# Substitutions in a nanobody designed against a DUF6504 protein

The target was a DUF6504 domain-containing protein from a Bacillota bacterium, possibly only one domain of it.

Target sequence: MKLLEQKVQVVACFDGANVRPLEFSWRGRRWPVQKVVRTWQQFALLEEQVQVFLVETGSRLAQLSYFPQSGWWQLDKM

Starting nanobody, numbered sequentially like the target: QVQLVESGGGLVQAGGSLRLSCAASGSGYRILSIGWYRQAPGKQRELVAVISILGSTKYADSVEGRSTISSDNAKNTVYLQLSSLKPEDTAVYYCNANAARRRYDDEEYHYWGQGTQVTVSS

Predicted complex (target, then binder):
């Protein structure tokens, strides 16, 4: 996977403390999340914890991070 | 408003090591990267090392192999370990944050610390 670290728009489901990405927009395309392969938490600067998702989209893998204090999503690598 | 406080500078003999610390504070900001810069007398400020929000790093050629940038994100602190120091490394070292605030405002903001002096004697 190539390192990108780009802010992206994500359609996500929020159920209380749980968040699940459904689709992200990148390079003028919409990329459906077909499967969450792995998810974990880690700290980022000035955030308590970041929720990270390794997902399948088409025939590719992508890593997405959700930053709960800022409400932002990042495409970390693809 | 991101505040940055550098520490760990001082006088060291050539061949020695120092660890510089940059403590970040503030609320409502996302830090995109923290970088260390240095400025020697009569020279332009130059990049030393940068670490991104999730830990990827880049180094200036002049310090690659002799420096390590790292973060303790739980403590909101970024470290620059300098080793095999040379008199040419003598400079004021500055911490810089590249930050963004909220979805509506996508602009990047730069915040600087006041600097910490590193002096390497022969």

Every structure and effect described here came from computational prediction, and none has been confirmed by experiment.

## Variant 1: Tyr29Phe, Ile53Phe and Arg103Phe

Phenylalanine went into each of the nanobody's binding loops, replacing Tyr29 in CDR1, Ile53 in CDR2 and Arg103 in CDR3. The starting design, which served as the reference, could not be placed reliably on the target, so these residues had no known partners.

Predicted affinity was about the same, and the substitutions were not kept. The added aromatic surface left the binding position just as uncertain.

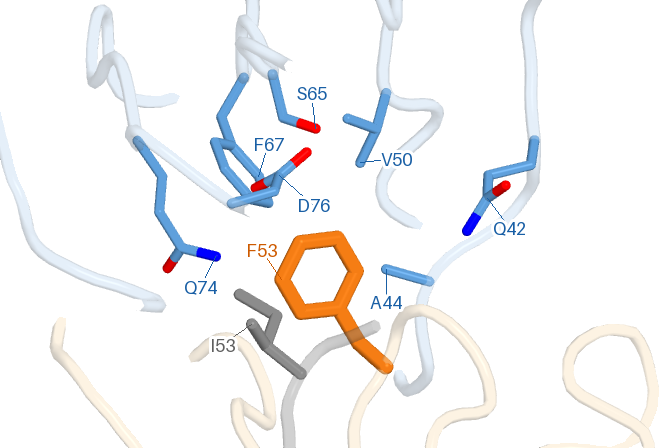
Ile53Phe near target Gln42, Ala44, Val50, Ser65, Phe67, Gln74 and Asp76, with the old side chain gray, the new one orange and target residues blue, as in every close-up. In every panel, a dashed line is a polar contact in that particular model; the description keeps to bonds found in a majority of the models.

## Variant 2: Arg103Phe

Here Arg103Phe was made alone, exchanging a positive CDR3 residue with no established contacts for an aromatic one.

Predicted affinity barely moved. The nanobody still lacked a dependable position, and the starting design remained the reference.

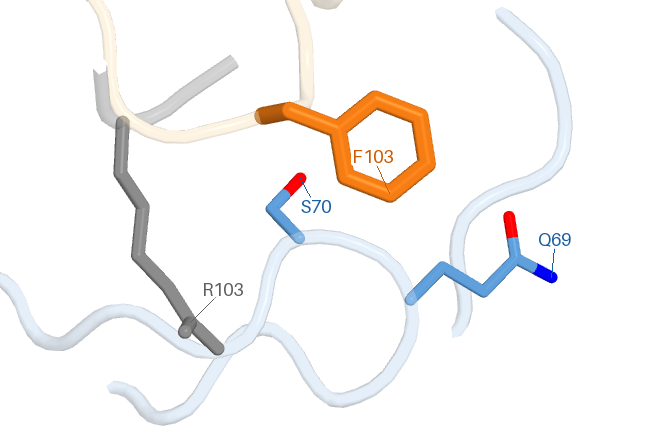
Arg103Phe near target Gln69 and Ser70, with the old binder superimposed on the new pose.

## Variant 3: Ile31Asp

Aspartate replaced the hydrophobic Ile31 of CDR1, whose partners were still undefined.

Predicted affinity fell, and isoleucine stayed. Burying a carboxylate is costly, which may have mattered, but neither design gave contacts reliable enough to explain the loss.

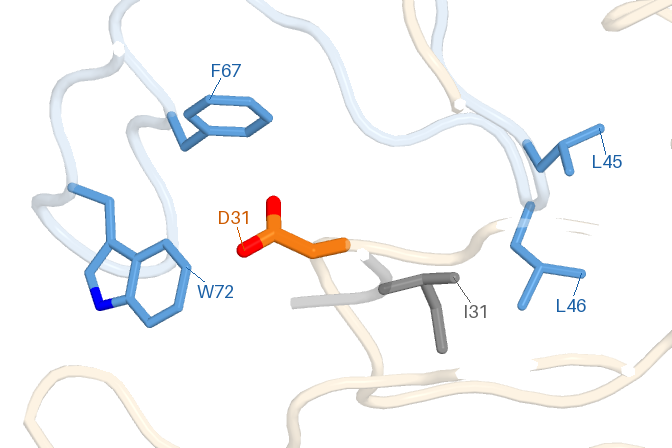
Ile31Asp near target Leu45, Leu46, Phe67 and Trp72.

## Variant 4: Arg103Asp

This substitution reversed the charge at CDR3 position 103, where arginine had no assignable partner.

The result was no real change in predicted affinity, and the reference stood. With the complex still unsettled, this said little about what the position needed.

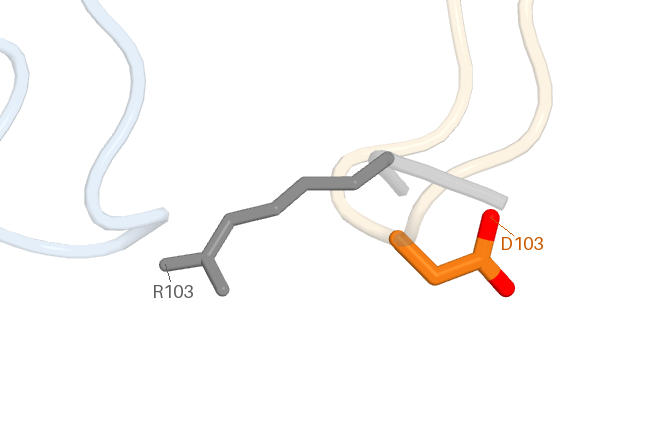
Arg103Asp, with the old binder superimposed on the new pose and no target residue close enough to draw.

## Variant 5: Ser52Arg

The small Ser52 in CDR2, also without known contacts, became a long, positively charged arginine.

Predicted affinity rose, and this variant became the reference. The nanobody now had a credible pose, in which Arg52 lay against Glu5 on a target strand and formed a salt bridge with it. Reaching a complementary charge probably helped fix the nanobody in one orientation.

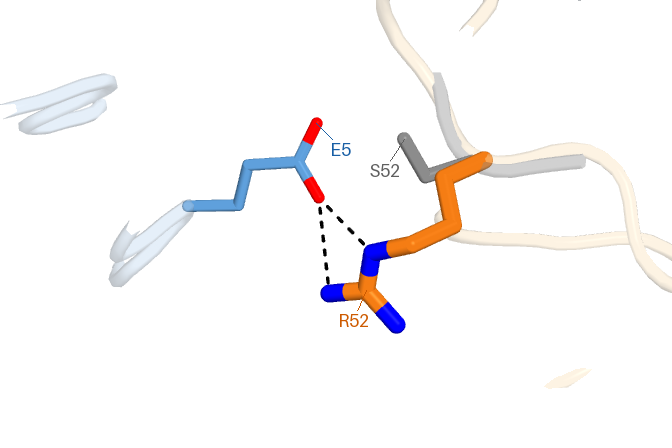
Ser52Arg and target Glu5.

## Variant 6: His110Ser

His110 in CDR3, which made no consistent contact with the target, was shortened to serine.

Predicted affinity held about level, so histidine was retained. Serine did not engage the target either, suggesting that the position lay outside the interface.

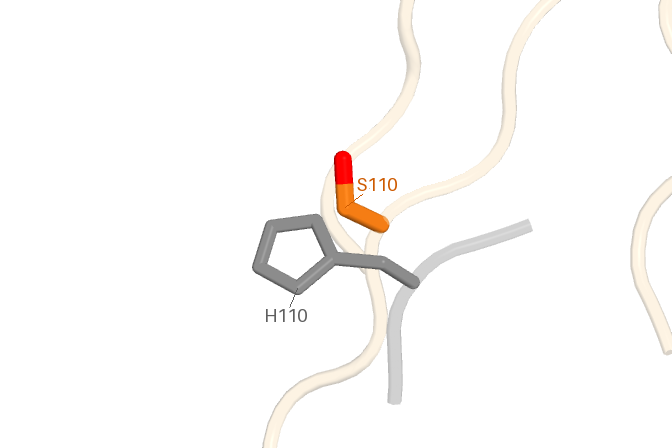
His110Ser, with no target residue near enough to show.

## Variant 7: Ser56Ala

Ser56 in CDR2 only grazed the target's Leu3 and Glu5. Changing it to alanine removed its hydroxyl group.

Predicted affinity was higher, and Ala56 entered the reference. Alanine made no persistent target contact, so the contacts did not account for the gain. An indirect effect on the loop was possible.

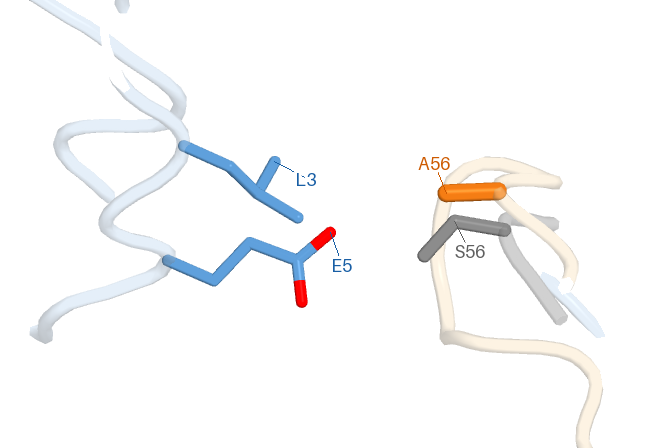
Ser56Ala beside target Leu3 and Glu5.

## Variant 8: Ile53Phe

Ile53 in CDR2 rested against the target's Phe67, and its backbone was hydrogen-bonded to the backbone of target Leu45. Phenylalanine kept the position hydrophobic but made it larger.

Predicted affinity fell sharply, and the variant was discarded. The nanobody no longer had a reliable pose. A residue held by its backbone has little freedom to shift, so the ring may have been too bulky to fit. In variant 1, the same substitution had had no established interface to disturb.

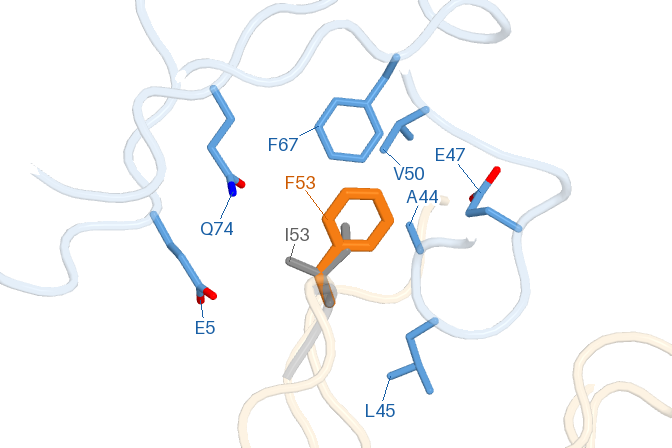
Ile53Phe among target Glu5, Ala44, Leu45, Glu47, Val50, Phe67 and Gln74, with the variant superimposed on the earlier design's pose.

## Variant 9: Leu54Phe

The next CDR2 residue, Leu54, touched Ala44 and Asp76 on the target's strands. It too was enlarged to phenylalanine.

Predicted affinity was much lower, and leucine was kept. Yet Phe54 reached across target Gln42, Ala44, Val50, Ser65, Phe67 and Asp76, and the nanobody's Arg102 gained contact with target Ser70. These additions did not explain the loss, though the ring may have been accommodated at a cost to the overall fit. Touching more residues did not ensure a better design.

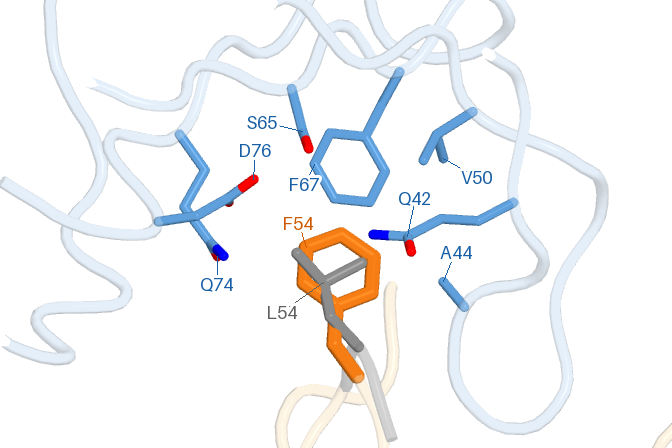
Leu54Phe with target Gln42, Ala44, Val50, Ser65, Phe67, Gln74 and Asp76.

## Variant 10: Arg30Leu and Arg102His

Arg30 in CDR1, which lay against the target's Phe67 and Trp72, became leucine. Arg102 in CDR3 became histidine. That arginine had formed a salt bridge with target Glu47 and a hydrogen bond from its own backbone to Trp72.

Together they raised predicted affinity, and both were carried forward. Leu30 kept the aromatic contacts and added target Glu47, while the backbone of His102 bonded to target Lys7. The nanobody's Arg103 gained a backbone hydrogen bond to Lys7 and contact with target Gly71, and its Leu54 lost target Ala44.

Leucine plausibly suited the aromatic patch better than a charged side chain did, but neither substitution was tested alone. The salt bridge to Glu47 was evidently dispensable in this combination.

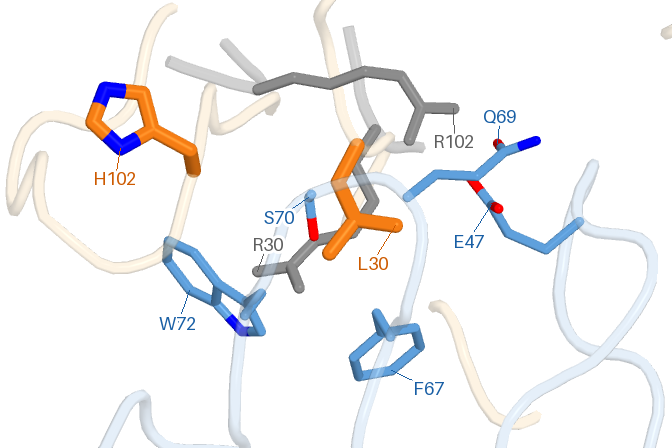
Arg30Leu and Arg102His with target Glu47, Phe67, Gln69, Ser70 and Trp72.

## Variant 11: Ile51Phe

Ile51 in CDR2 made a hydrophobic contact with the target's Leu45. Phenylalanine put a rigid ring in its place.

A large drop in predicted affinity followed, and the reference was unchanged. No trustworthy pose remained. As at positions 53 and 54, the likely problem was shape, with the ring either crowding the target or distorting CDR2.

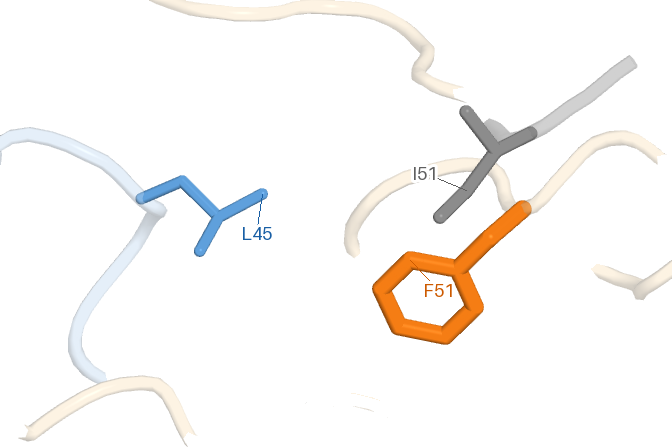
Ile51Phe and target Leu45.

## Variant 12: Arg103Gly

Arg103 in CDR3 touched target Gly71, and its backbone formed hydrogen bonds with Lys7 and with the backbone of Ser70. Glycine removed the side chain entirely.

Predicted affinity rose, making this the new reference. Gly103 retained only the backbone bond to Ser70. Elsewhere, the nanobody's Leu30 moved from target Glu47 to Glu48, its Ile31 met target Leu46, and its Ile34 lost target Leu45. Framework residue Asn73 exchanged a hydrogen bond to the backbone of target Glu47 for close packing with that residue.

Glycine's flexibility may have let CDR3 settle more comfortably against the target loop. Phenylalanine and aspartate had made no difference here, but they were tried before the nanobody had a defined pose.

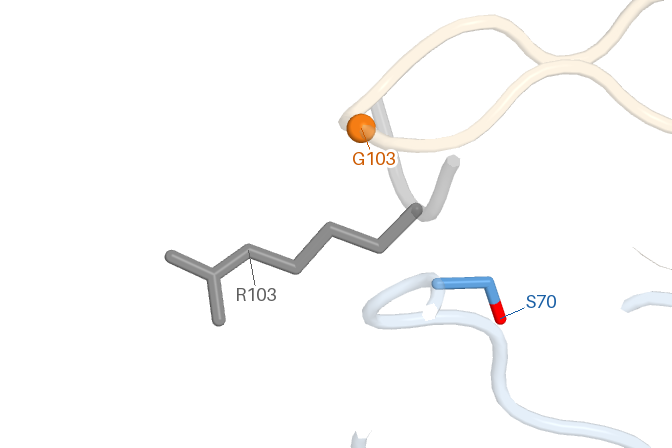
Arg103Gly and target Ser70, with the old binder superimposed on the new pose.

## Variant 13: His110Ser

His110Ser was made in the updated reference, where this CDR3 histidine still had no regular partner on the target.

Predicted affinity was essentially unchanged, and the substitution was left out. Serine again made no stable contact, supporting the idea that this position contributed little.

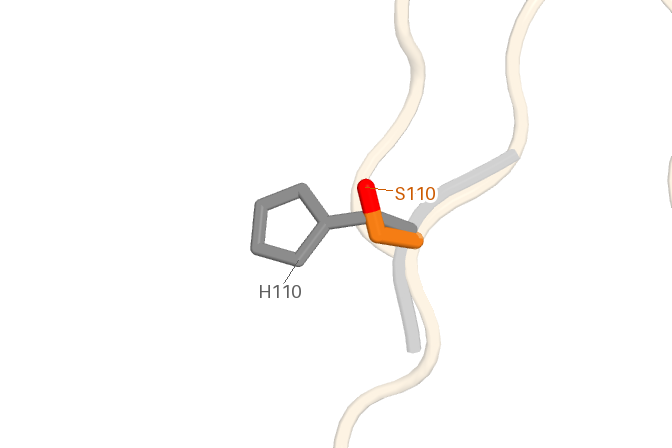
His110Ser, with no target residue within drawing range.

## Variant 14: Ala56Ser and Asn98Lys

Ala56 in CDR2, now lightly brushing target Leu3 and Glu5, returned to serine. Asn98 in CDR3, which had no lasting target contact, became lysine.

The pair left predicted affinity about where it was, and neither was adopted. Ser56 formed a hydrogen bond to target Glu5, while Lys98 found no partner. An exposed hydrogen bond largely replaces bonds to water and may add little, although opposing effects of the two substitutions could not be excluded.

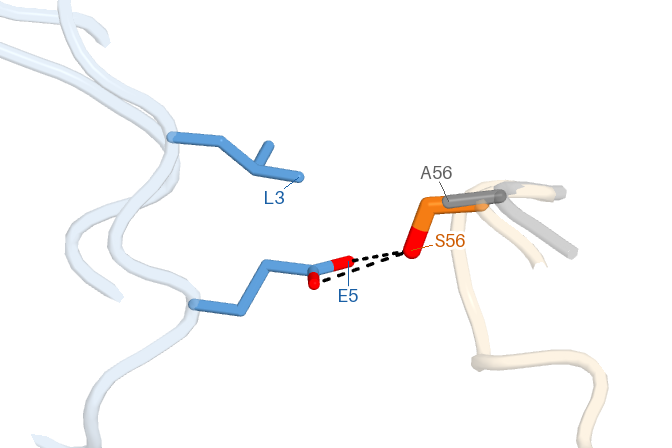
Ala56Ser next to target Leu3 and Glu5.

## Variant 15: Gly28Asp

Gly28 in CDR1 did not consistently touch the target. Aspartate added a side chain and a negative charge.

Predicted affinity stayed much the same, and glycine remained. Asp28 also stayed clear of the target, so its charge probably faced solvent.

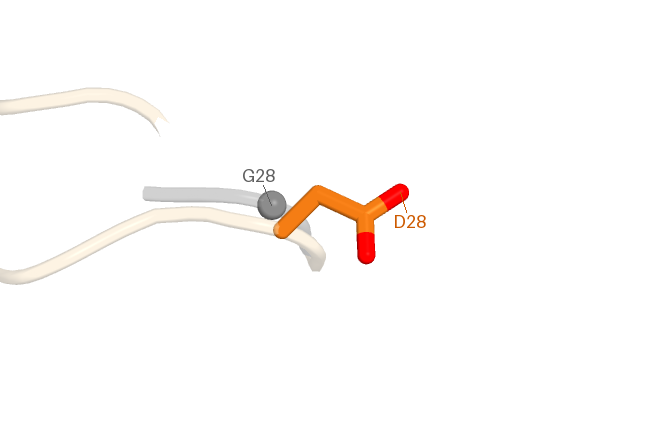
Gly28Asp, with no target residue close enough to display.

## Variant 16: Ala56Ser, Tyr104Gly and Asp105Pro

Ala56, at the fringe of target Leu3 and Glu5, again became serine. In CDR3, Tyr104 became glycine and Asp105 became proline. Neither of those residues had been in sustained contact with the target.

Predicted affinity was higher, and all three substitutions joined the reference. Ser56 hydrogen-bonded to target Glu5. Gly104 and Pro105 made no regular contacts, but the neighboring Asp106 now lay against target Lys7.

Glycine allows unusual backbone angles and proline restricts them, so together they may have reshaped the loop and presented Asp106 to the lysine. Ser56 had brought no gain in variant 14, which pointed toward CDR3, but no variant isolated the cause.

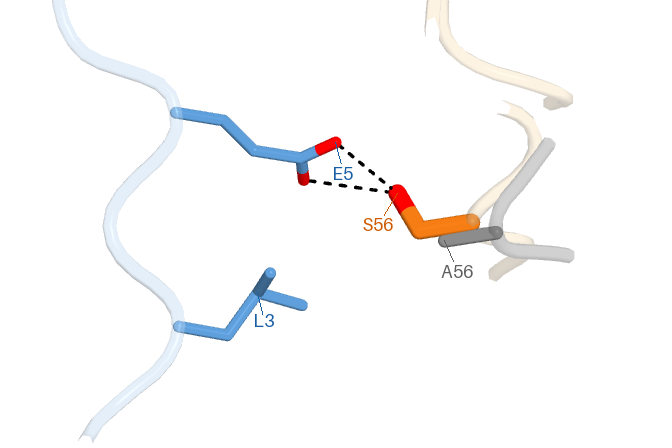
Ala56Ser with target Leu3 and Glu5.

## Variant 17: Leu30His, Ile31Phe and Leu54Ser

In CDR1, histidine replaced Leu30, which contacted target Glu48, Phe67, Ser70 and Trp72, and phenylalanine replaced Ile31, which touched target Leu46. In CDR2, serine replaced Leu54, which rested on target Asp76.

Predicted affinity fell steeply, and the variant was set aside. The nanobody could no longer be placed with confidence. Two leucines had become polar and an isoleucine had grown bulkier, any of which could have spoiled the packing. Their separate effects were unknown.

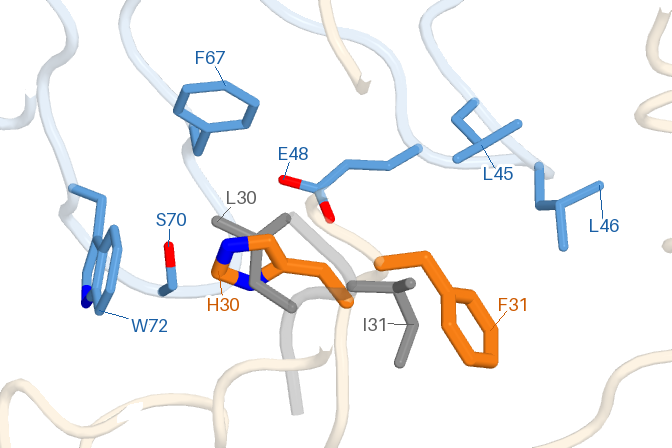
Leu30His and Ile31Phe with target Leu45, Leu46, Glu48, Phe67, Ser70 and Trp72.

## The resulting design and what the target favored

Variant 16 was the best design overall, with a confidently modelled interface and far higher predicted affinity than the start. It carried Arg30Leu, Ser52Arg, Arg102His, Arg103Gly, Tyr104Gly and Asp105Pro, with position 56 back at its original serine.

Final sequence: QVQLVESGGGLVQAGGSLRLSCAASGSGYLILSIGWYRQAPGKQRELVAVIRILGSTKYADSVEGRSTISSDNAKNTVYLQLSSLKPEDTAVYYCNANAARHGGPDEEYHYWGQGTQVTVSS

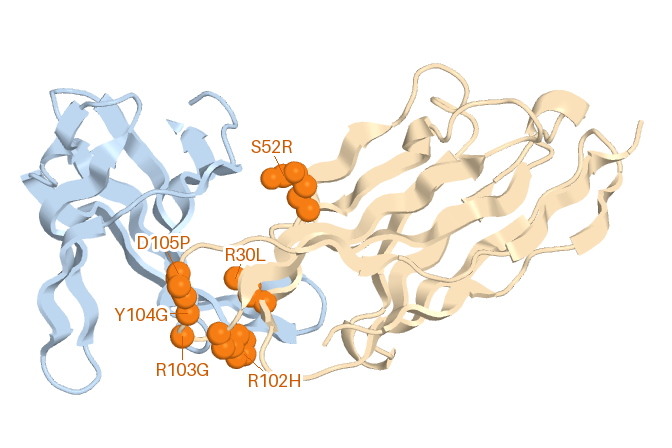
The whole final complex, with the target pale blue, the binder pale orange and side chains that differ from the start shown as orange spheres.

The predictions favored aliphatic side chains against the target's hydrophobic residues. The nanobody's Leu30 and Ile53 covered target Phe67, while its Leu30, Leu32, Ala100 and Glu108 surrounded target Trp72. Its Ile51 and Ile31 met target Leu45 and Leu46, respectively. Backbone hydrogen bonds secured this region, linking the nanobody's Ile53 to target Leu45 and its Asn73 to target Ala44 and Leu46.

Around that core, the favored design matched charges. The nanobody's Arg52 formed a salt bridge with target Glu5 and also bonded to its backbone, while Asp106 paired with target Lys7 and hydrogen-bonded to Gln9. In CDR3, His102 lay against target Gln69 and Ser70, and glycine was preferred to arginine at 103, where the backbone bonded to Ser70. Nanobody positions 28 and 110 mattered little in the substitutions tried, and position 56 showed no consistent preference.

The predictions argued most strongly against phenylalanine at nanobody positions 51, 53 and 54, and against the combined replacement of Leu30, Ile31 and Leu54. They also disfavored aspartate at 31. Overall, they favored closely fitting leucines and isoleucines at the core, with complementary charges reaching the target's Glu5 and Lys7.